Q: A glutamate on a helix of the target takes hydrogen bonds from both chains of the starting antibody Fv. The target is a DUF1902 domain-containing protein from Micrococcales.

Its sequence is: MTGFLVEYHRPSGDWYVRAFEGENGAREAMLERFRLEELRASADFEIAVLIADSLETIKKTHSRYFGGREREAEFSLLPIAA

The starting Fv is: VH: QVQLQESGPGLVKPSETLSLTCTVSGFSVSDNSLHWVRQAPGKGLEWLGVIFKGGFTHYNTPFTSRLTISVDTSKNQFSLKLSSVTAADTAVYYCARLRYGIDNHWGQGTLVTVSS VL: EIVLTQSPDFQSVTPKEKVTITCRASQSVSNYLHWYQQKPDQSPKLLIKHASTLASGIPSRFSGSGSGTDFTLTINSLEAEDAATYYCQQSKSYPYTFGQGTKLEIK

This is the structural model for those sequences.
């Protein structure tokens, strides 16, 4: 089971996902979620942790995160243009 | 207005437990995370750990066996307990709410001296 | 853990001069690098967040630059009240870590 950390920008639908594998993957994903919630540029960024066997599984079960543009790297810290 | 204030005994004997309280106003402990940081006299800053909303904690590696961070929602307080103290634990102890996307607030700090 | 190394450890500076302090990280912290000022008997005060963003209420003579592993804090025209110890701090990963500090004194 892998911890998937999703950064999702609600207004744009843009998203980015990281996988945290191994014995402590879920715990490390949760720590990173809390860290990003302290650092994010606004509450418009949703940070979520999903535990699943694959990214394909979460794309099916949580499709609302994956409808927009996939970002190339983490982006929840970036300022939103006015 | 956000305020944080550390309190507790200023003197603790070696091998005993150091116990501090951070009393907060202007926000609820149930909705916020809190960090503890210390500074030995004449030394730099050392991050001790954090308690997140919901009670999840994470401690700096040297402290995992001795440190407990907790919350009392009825008193709107955070607390720190550090067991088995030595002279190396003499420091000013700070509580802080760190929200780099919004704002940061630190307490004034309280000196704890470990001595016989 | 990520080690932050500041340079110099100490600097004695004439008012109105430009001051540069560096912070080098043992591995990339992206822009999750912050600068604090600490005056004697006071708690740390945030100056710069995310490498280059001025914190609220901080004078424009302070600026930050860098990304990845190499970061700089600049004071463009030193004032007497800037005598303090300065720390860099990273929030890229737990544990959060601080540099060893740079003490500035006024000549």
């Amino acid at each position: 089971m892998t911890g998937f950390l999703v950064e999702y920008h609600r207004p744009s639908g843009d998203w980015y996902v990281r996988a945290f594998e191994g014995e402590n993957g879920a715990r490390e994903a949760m720590l990173e979620r809390f860290r990003l919630e302290e650092l994010r540029a606004s509450a418009d960024f949703e940070i979520a942790v999903l535990i699943a066997d694959s990214l394909e599984t979460i794309k099916k079960t949580h499709s609302r995160y994956f409808g927009g543009r996939e970002r190339e790297a983490e982006f929840s810290l970036l300022p939103i243009a006015a | 207005q956000v305020q944080l204030q550390e309190s507790g005994p200023g003197l603790v004997k070696p091998s005993e437990t150091l116990s501090l309280t951070c009393t907060v106003s202007g926000f609820s402990v149930s909705d916020n995370s809190l960090h503890w940081v210390r500074q030995a006299p004449g030394k730099g800053l050392e991050w001790l750990g954090v308690i997140f909303k919901g009670g999840f904690t994470h401690y700096n590696t040297p402290f995992t066996s001795r440190l407990t961070i907790s919350v009392d929602t009825s008193k709107n307080q955070f607390s720190l307990k550090l067991s088995s103290v030595t002279a190396a634990d003499t420091a000013v102890y700070y509580c802080a709410r760190l929200r780099y996307g919004i704002d940061n607030h630190w307490g004034q700090g309280t000196l704890v001296t470990v001595s016989s | 853990e990520i080690v932050l190394t500041q340079s110099p450890d100490f600097q004695s500076v004439t008012p109105k001069e430009k001051v540069t302090i560096t912070c080098r990280a043992s591995q990339s912290v992206s822009n999750y690098l912050h600068w604090y000022q600490q005056k004697p008997d006071q708690s740390p005060k945030l100056l710069i967040k995310h490498a280059s963003t001025l914190a609220s209420g901080i004078p424009s003579r302070f600026s930050g630059s860098g990304s990845g592993t190499d970061f700089t804090l600049t004071i463009n025209s030193l004032e007497a009240e800037d005598a303090a110890t300065y720390y860099c701090q990273q929030s890229k990963s737990y544990p959060y870590t601080f540099g060893q500090g740079t003490k500035l004194e006024i000549k």

How does the antibody sit around that glutamate?

A: With each chain numbered sequentially, rather than by an antibody scheme, it is target E38. It bonds to heavy H35, light Y96 and the backbones of heavy Y100 and G101. CDR-H2 covers target R27, L31 and F34, while the light chain reaches target L31, R35, L39, E74 and L77. All structures and outcomes here are computed predictions, untested by experiment.

Q: The first round is heavy Y100N, in CDR-H3. The tyrosine lies against target L39 and shares a backbone hydrogen bond with target E38. Does the edit damage binding?

A: It doesn't; predicted binding improves, and this design becomes the incumbent, the best so far and the base for further edits. Asparagine keeps both contacts, although light Y32 stops leaning on target E74. The ring seems dispensable, and a smaller side chain may fit more comfortably.

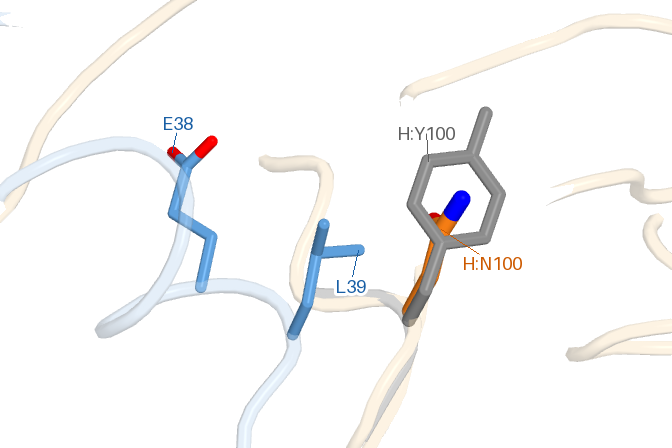
Heavy Y100N beside target E38 and L39, with the old side chain gray, the new one orange and target residues blue. In every panel, a dashed line is a polar contact in that particular model; only those that persist from model to model count as bonds in the text.

Q: Next door, heavy R99 only grazes target E38. Does heavy R99K reduce the hold on the target?

A: No, the modelled hold is about the same, so the incumbent keeps arginine. Lysine grazes E38 too. Both are long and positive, which probably makes them interchangeable at such a marginal contact.

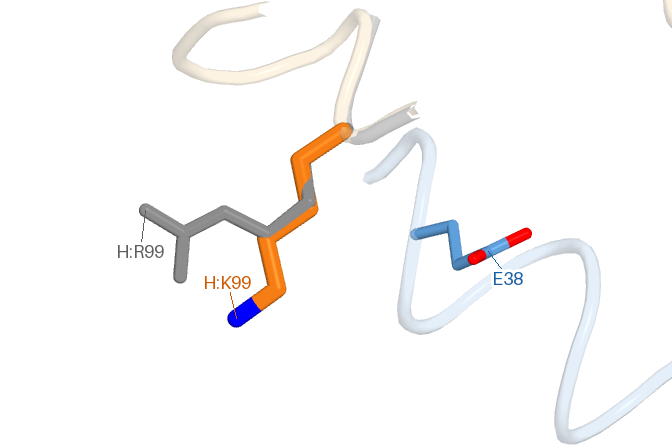
Heavy R99K near target E38.

Q: Heavy H58, in CDR-H2, hydrogen-bonds to target R27 and touches L31, while heavy G101 bonds backbone to backbone with target E38. Is binding impaired by heavy H58D and G101L together?

A: Yes, it is predicted to be severely impaired, and neither edit is kept. The pose is too uncertain to read contacts from. Leucine could crowd the target or prevent a backbone shape that glycine allows, but this round cannot separate the two edits.

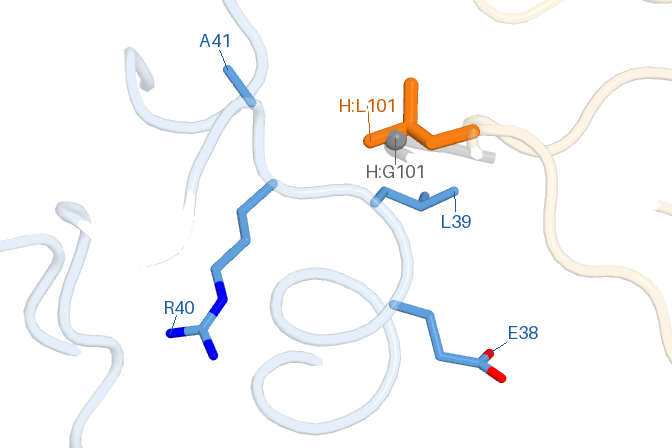
Heavy G101L with target E38, L39, R40 and A81.

Q: Light N31, in CDR-L1, rests on L77 in a target loop. How would you characterise the impact of light N31S on the bound state?

A: Its computed stability is essentially unaltered, and the incumbent stands. Serine makes no consistent contact with the target, which suggests that the touch on L77 contributes little.

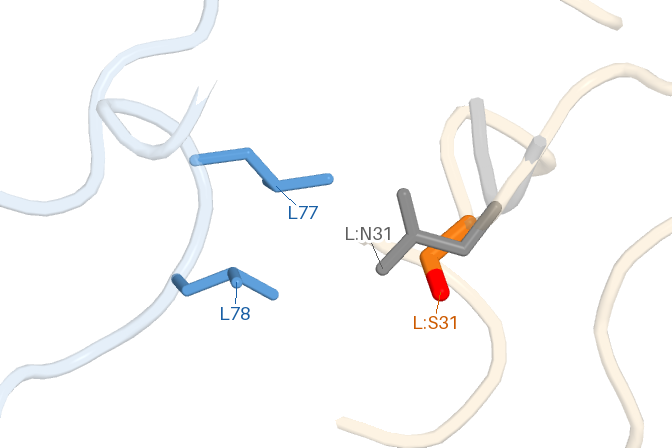
Light N31S near target L77 and L78.

Q: Light Y94, in CDR-L3, lies across target L31 and R35. Could light Y94S boost affinity?

A: No, it is expected to reduce binding, so tyrosine stays. No dependable bound arrangement emerges. Serine is probably too short to replace a ring that covers both a leucine and the long side chain of an arginine.

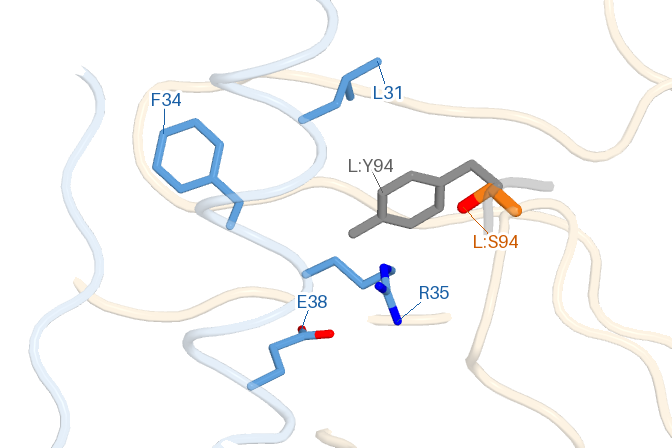
Light Y94S with target L31, F34, R35 and E38.

Q: Now take heavy H58D alone, replacing the histidine that meets target R27 and L31. Assess whether it damages binding.

A: It doesn't; predicted binding improves, and the edit joins heavy Y100N in the incumbent. Aspartate forms a salt bridge with R27 and still touches L31, so pairing opposite charges is the likely gain. Elsewhere, heavy F56 picks up target M30, and light K92 comes near the similarly charged target R18. Heavy H35, N100 and G101 lose their hydrogen bonds to target E38, apparently an affordable loss. The result also points to heavy G101L as the harmful half of the earlier pair.

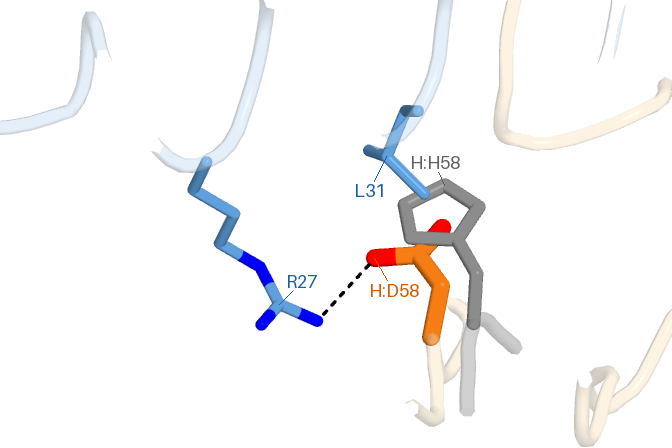
Heavy H58D beside target R27 and L31.

Q: Heavy N100 now simply sits against target L39. Does heavy N100R loosen the hold?

A: Yes, the predicted hold is greatly reduced, and asparagine stays. The variant cannot be placed reliably on the target. A long, charged side chain may be hard to accommodate beside that leucine, consistent with the benefit of shrinking the original tyrosine.

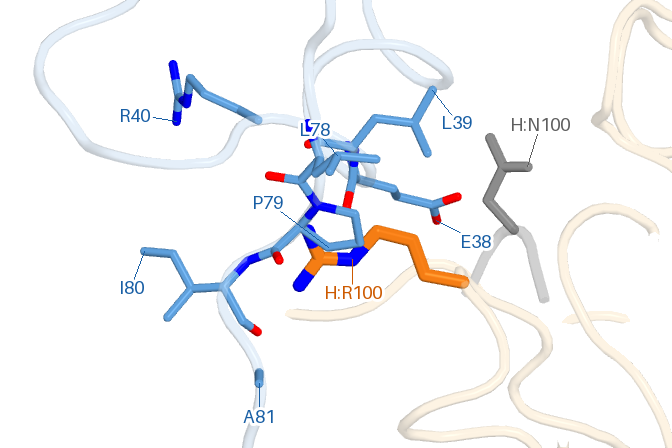
Heavy N100R laid onto the earlier design's pose, with target E38 to R40 and L78 to A81.

Q: In the incumbent, light N31 has no lasting target contact, and light Y32 leans on target R35 and L39. Is binding impaired by light N31S with light Y32F?

A: Not at all; it's enhanced in the prediction, and both edits carry forward. Serine remains uninvolved, while phenylalanine keeps L39 but not R35. Since N31S alone is neutral on an earlier incumbent, Y32F is the likelier contributor, though it is not isolated here. Dropping the hydroxyl may suit the nonpolar surface of L39.

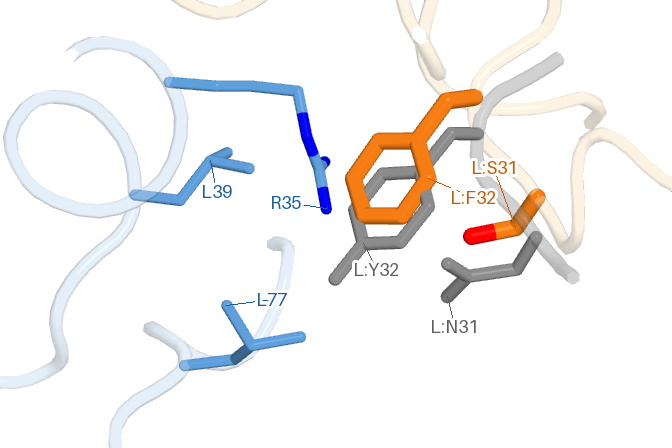
Light Y32F and N31S with target R35, L39 and L77.

Q: Light K92, in CDR-L3, makes a backbone hydrogen bond to target R35, but also puts a positive charge close to that arginine. What does light K92Y do to the bound state?

A: The modelled bound state is strongly destabilised, so lysine stays. Tyrosine preserves the backbone bond and removes the apparent repulsion, so the contacts don't explain the loss. Two like charges near each other are not necessarily a flaw worth editing.

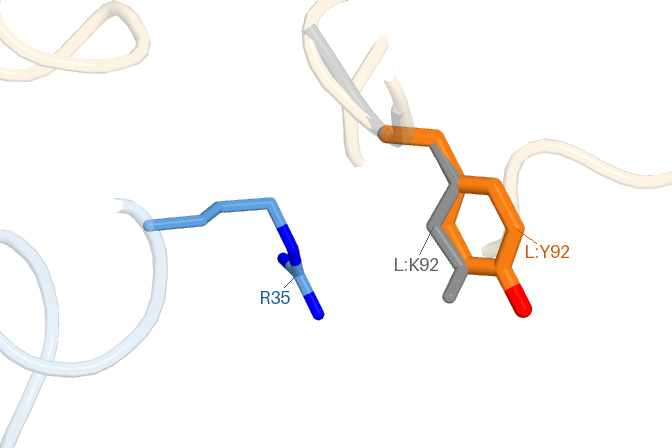
Light K92Y beside target R35.

Q: Back at heavy N100 and its contact with target L39, could heavy N100W boost binding?

A: No, predicted binding falls sharply, and the edit is dropped. Tryptophan still reaches L39, but the antibody shifts. Target E38 trades a hydrogen bond from heavy S33 for one from heavy H35, and heavy K53 meets target F34 while approaching the positive target R33. Heavy F56 and T57 lose their contacts with target R27. The bulky ring plausibly forces this rearrangement, disturbing CDR-H2 from another loop.

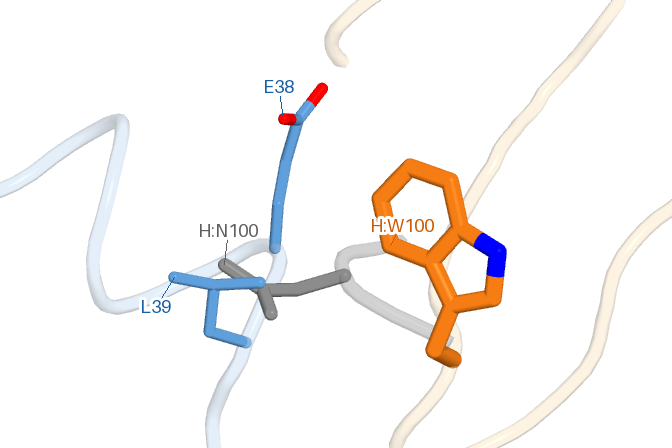
Heavy N100W with target E38 and L39, the old binder laid onto the new pose.

Q: Heavy D58 has its salt bridge to target R27 and its contact with L31, while heavy L98, in CDR-H3, just brushes target E38. Assess whether heavy D58E with L98H damages binding.

A: It does; computed binding suffers badly, and the incumbent is unchanged. Glutamate retains both contacts and histidine still brushes E38, so the cause is not evident. The longer acid might strain the geometry, or the more polar histidine might unsettle its loop, but neither can be singled out.

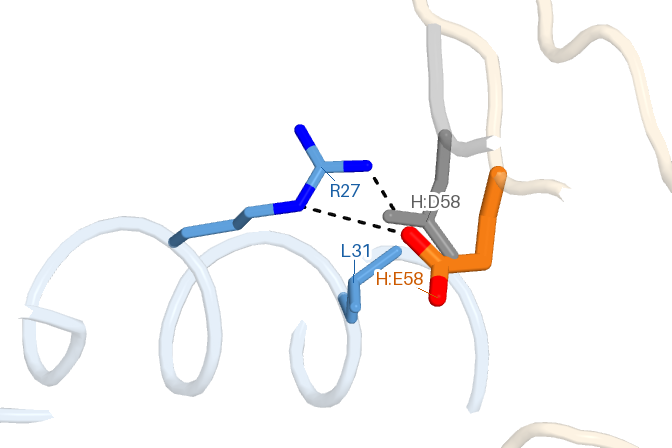
Heavy D58E beside target R27 and L31.

Q: Light K92 still bonds through its backbone to target R35, and light Y94 now rests on target L31 alone. Do light K92Q and Y94L together reduce the hold?

A: Yes, the expected hold is far weaker, and both are discarded. There is no trustworthy pose to inspect. The loss agrees with the separate replacements at these positions, though either edit or both could be responsible.

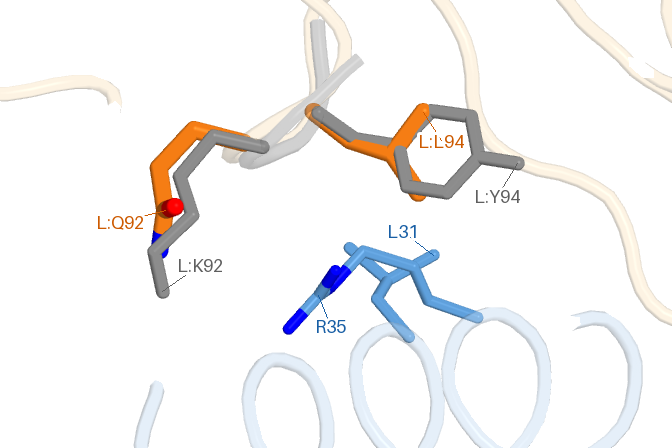
Light K92Q and Y94L laid onto the earlier design's pose, with target L31 and R35.

Q: Light T53, in CDR-L2, makes no regular contact with the target. Is binding impaired by light T53Y?

A: No, it's predicted to be preserved, but without a gain the incumbent keeps threonine. Tyrosine reaches target I80 and A81, and heavy R99 settles against target E38. The ring's partners lie at the target's C-terminal end, which may be too mobile to reward extra contact.

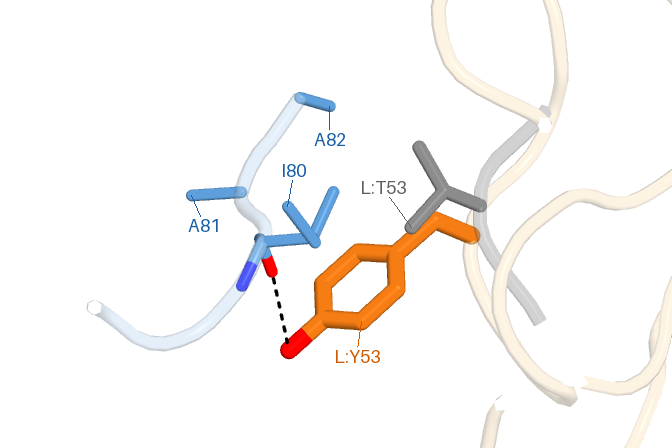
Light T53Y with target I80, A81 and A82.

Q: Light F32 presses on target L39. How does light F32L affect the bound state?

A: The computed bound state is greatly destabilised, so phenylalanine stays. Leucine also touches L39, so being hydrophobic and within reach seems insufficient. A broad, flat ring probably fills this space better than a branched side chain.

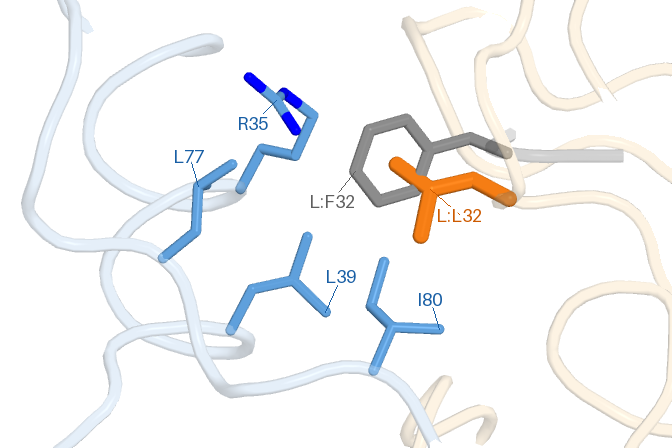
Light F32L with target R35, L39, L77 and I80.

Q: Heavy F52, in CDR-H2, covers target L31 and F34, and heavy N100 meets target L39. Could heavy F52L with N100Q boost affinity?

A: No, predicted affinity drops steeply, and neither is kept. Leucine holds on to F34 but loses L31, while glutamine hardly reaches L39. Thinner packing at either site could account for the drop.

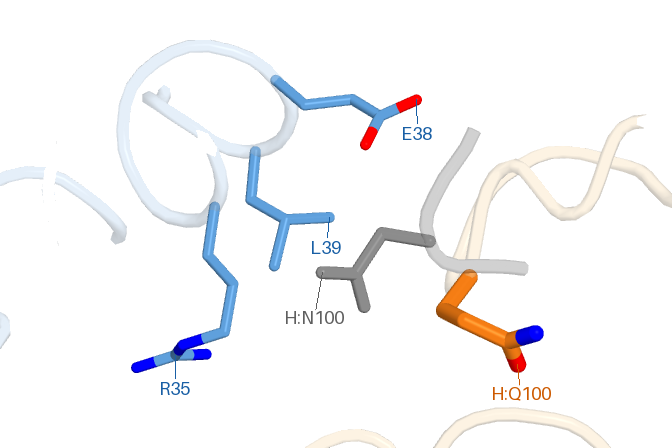
Heavy N100Q with target R35, E38 and L39.

Q: Which design comes out best overall?

A: The one carrying heavy H58D and Y100N with light N31S and Y32F. It is predicted to bind far better than the start, with moderate confidence in the modelled interface.

Its sequence is: VH: QVQLQESGPGLVKPSETLSLTCTVSGFSVSDNSLHWVRQAPGKGLEWLGVIFKGGFTDYNTPFTSRLTISVDTSKNQFSLKLSSVTAADTAVYYCARLRNGIDNHWGQGTLVTVSS VL: EIVLTQSPDFQSVTPKEKVTITCRASQSVSSFLHWYQQKPDQSPKLLIKHASTLASGIPSRFSGSGSGTDFTLTINSLEAEDAATYYCQQSKSYPYTFGQGTKLEIK

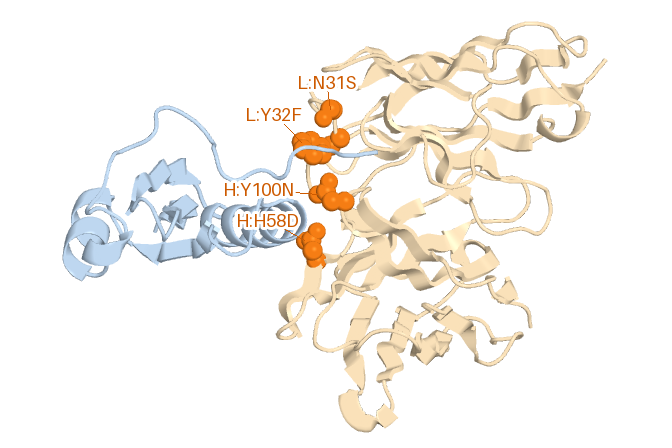
The whole final complex, with the target pale blue, the binder pale orange and side chains that differ from the start as orange spheres.

Q: What does this target want from a binder?

A: The predictions favor aromatic rings over its helical hydrophobic surface, with an acid beside them. Heavy F52 and F56 cover target L31 and F34, with F56 extending to M30 and R27, and light Y94 adds to the cover on L31. Target R27 takes a salt bridge from heavy D58 and a backbone bond from heavy T57. Around target L39, they favor a plain ring at light 32 and a compact asparagine at heavy 100, alongside heavy I102. Heavy S33 hydrogen-bonds to target E38, and light K92, best left as lysine, bonds through its backbone to target R35.

They argue against large side chains at heavy 100, against trading the interface rings for smaller groups, and probably against bulk at heavy G101. Extra contact with the target's tail brings no predicted gain.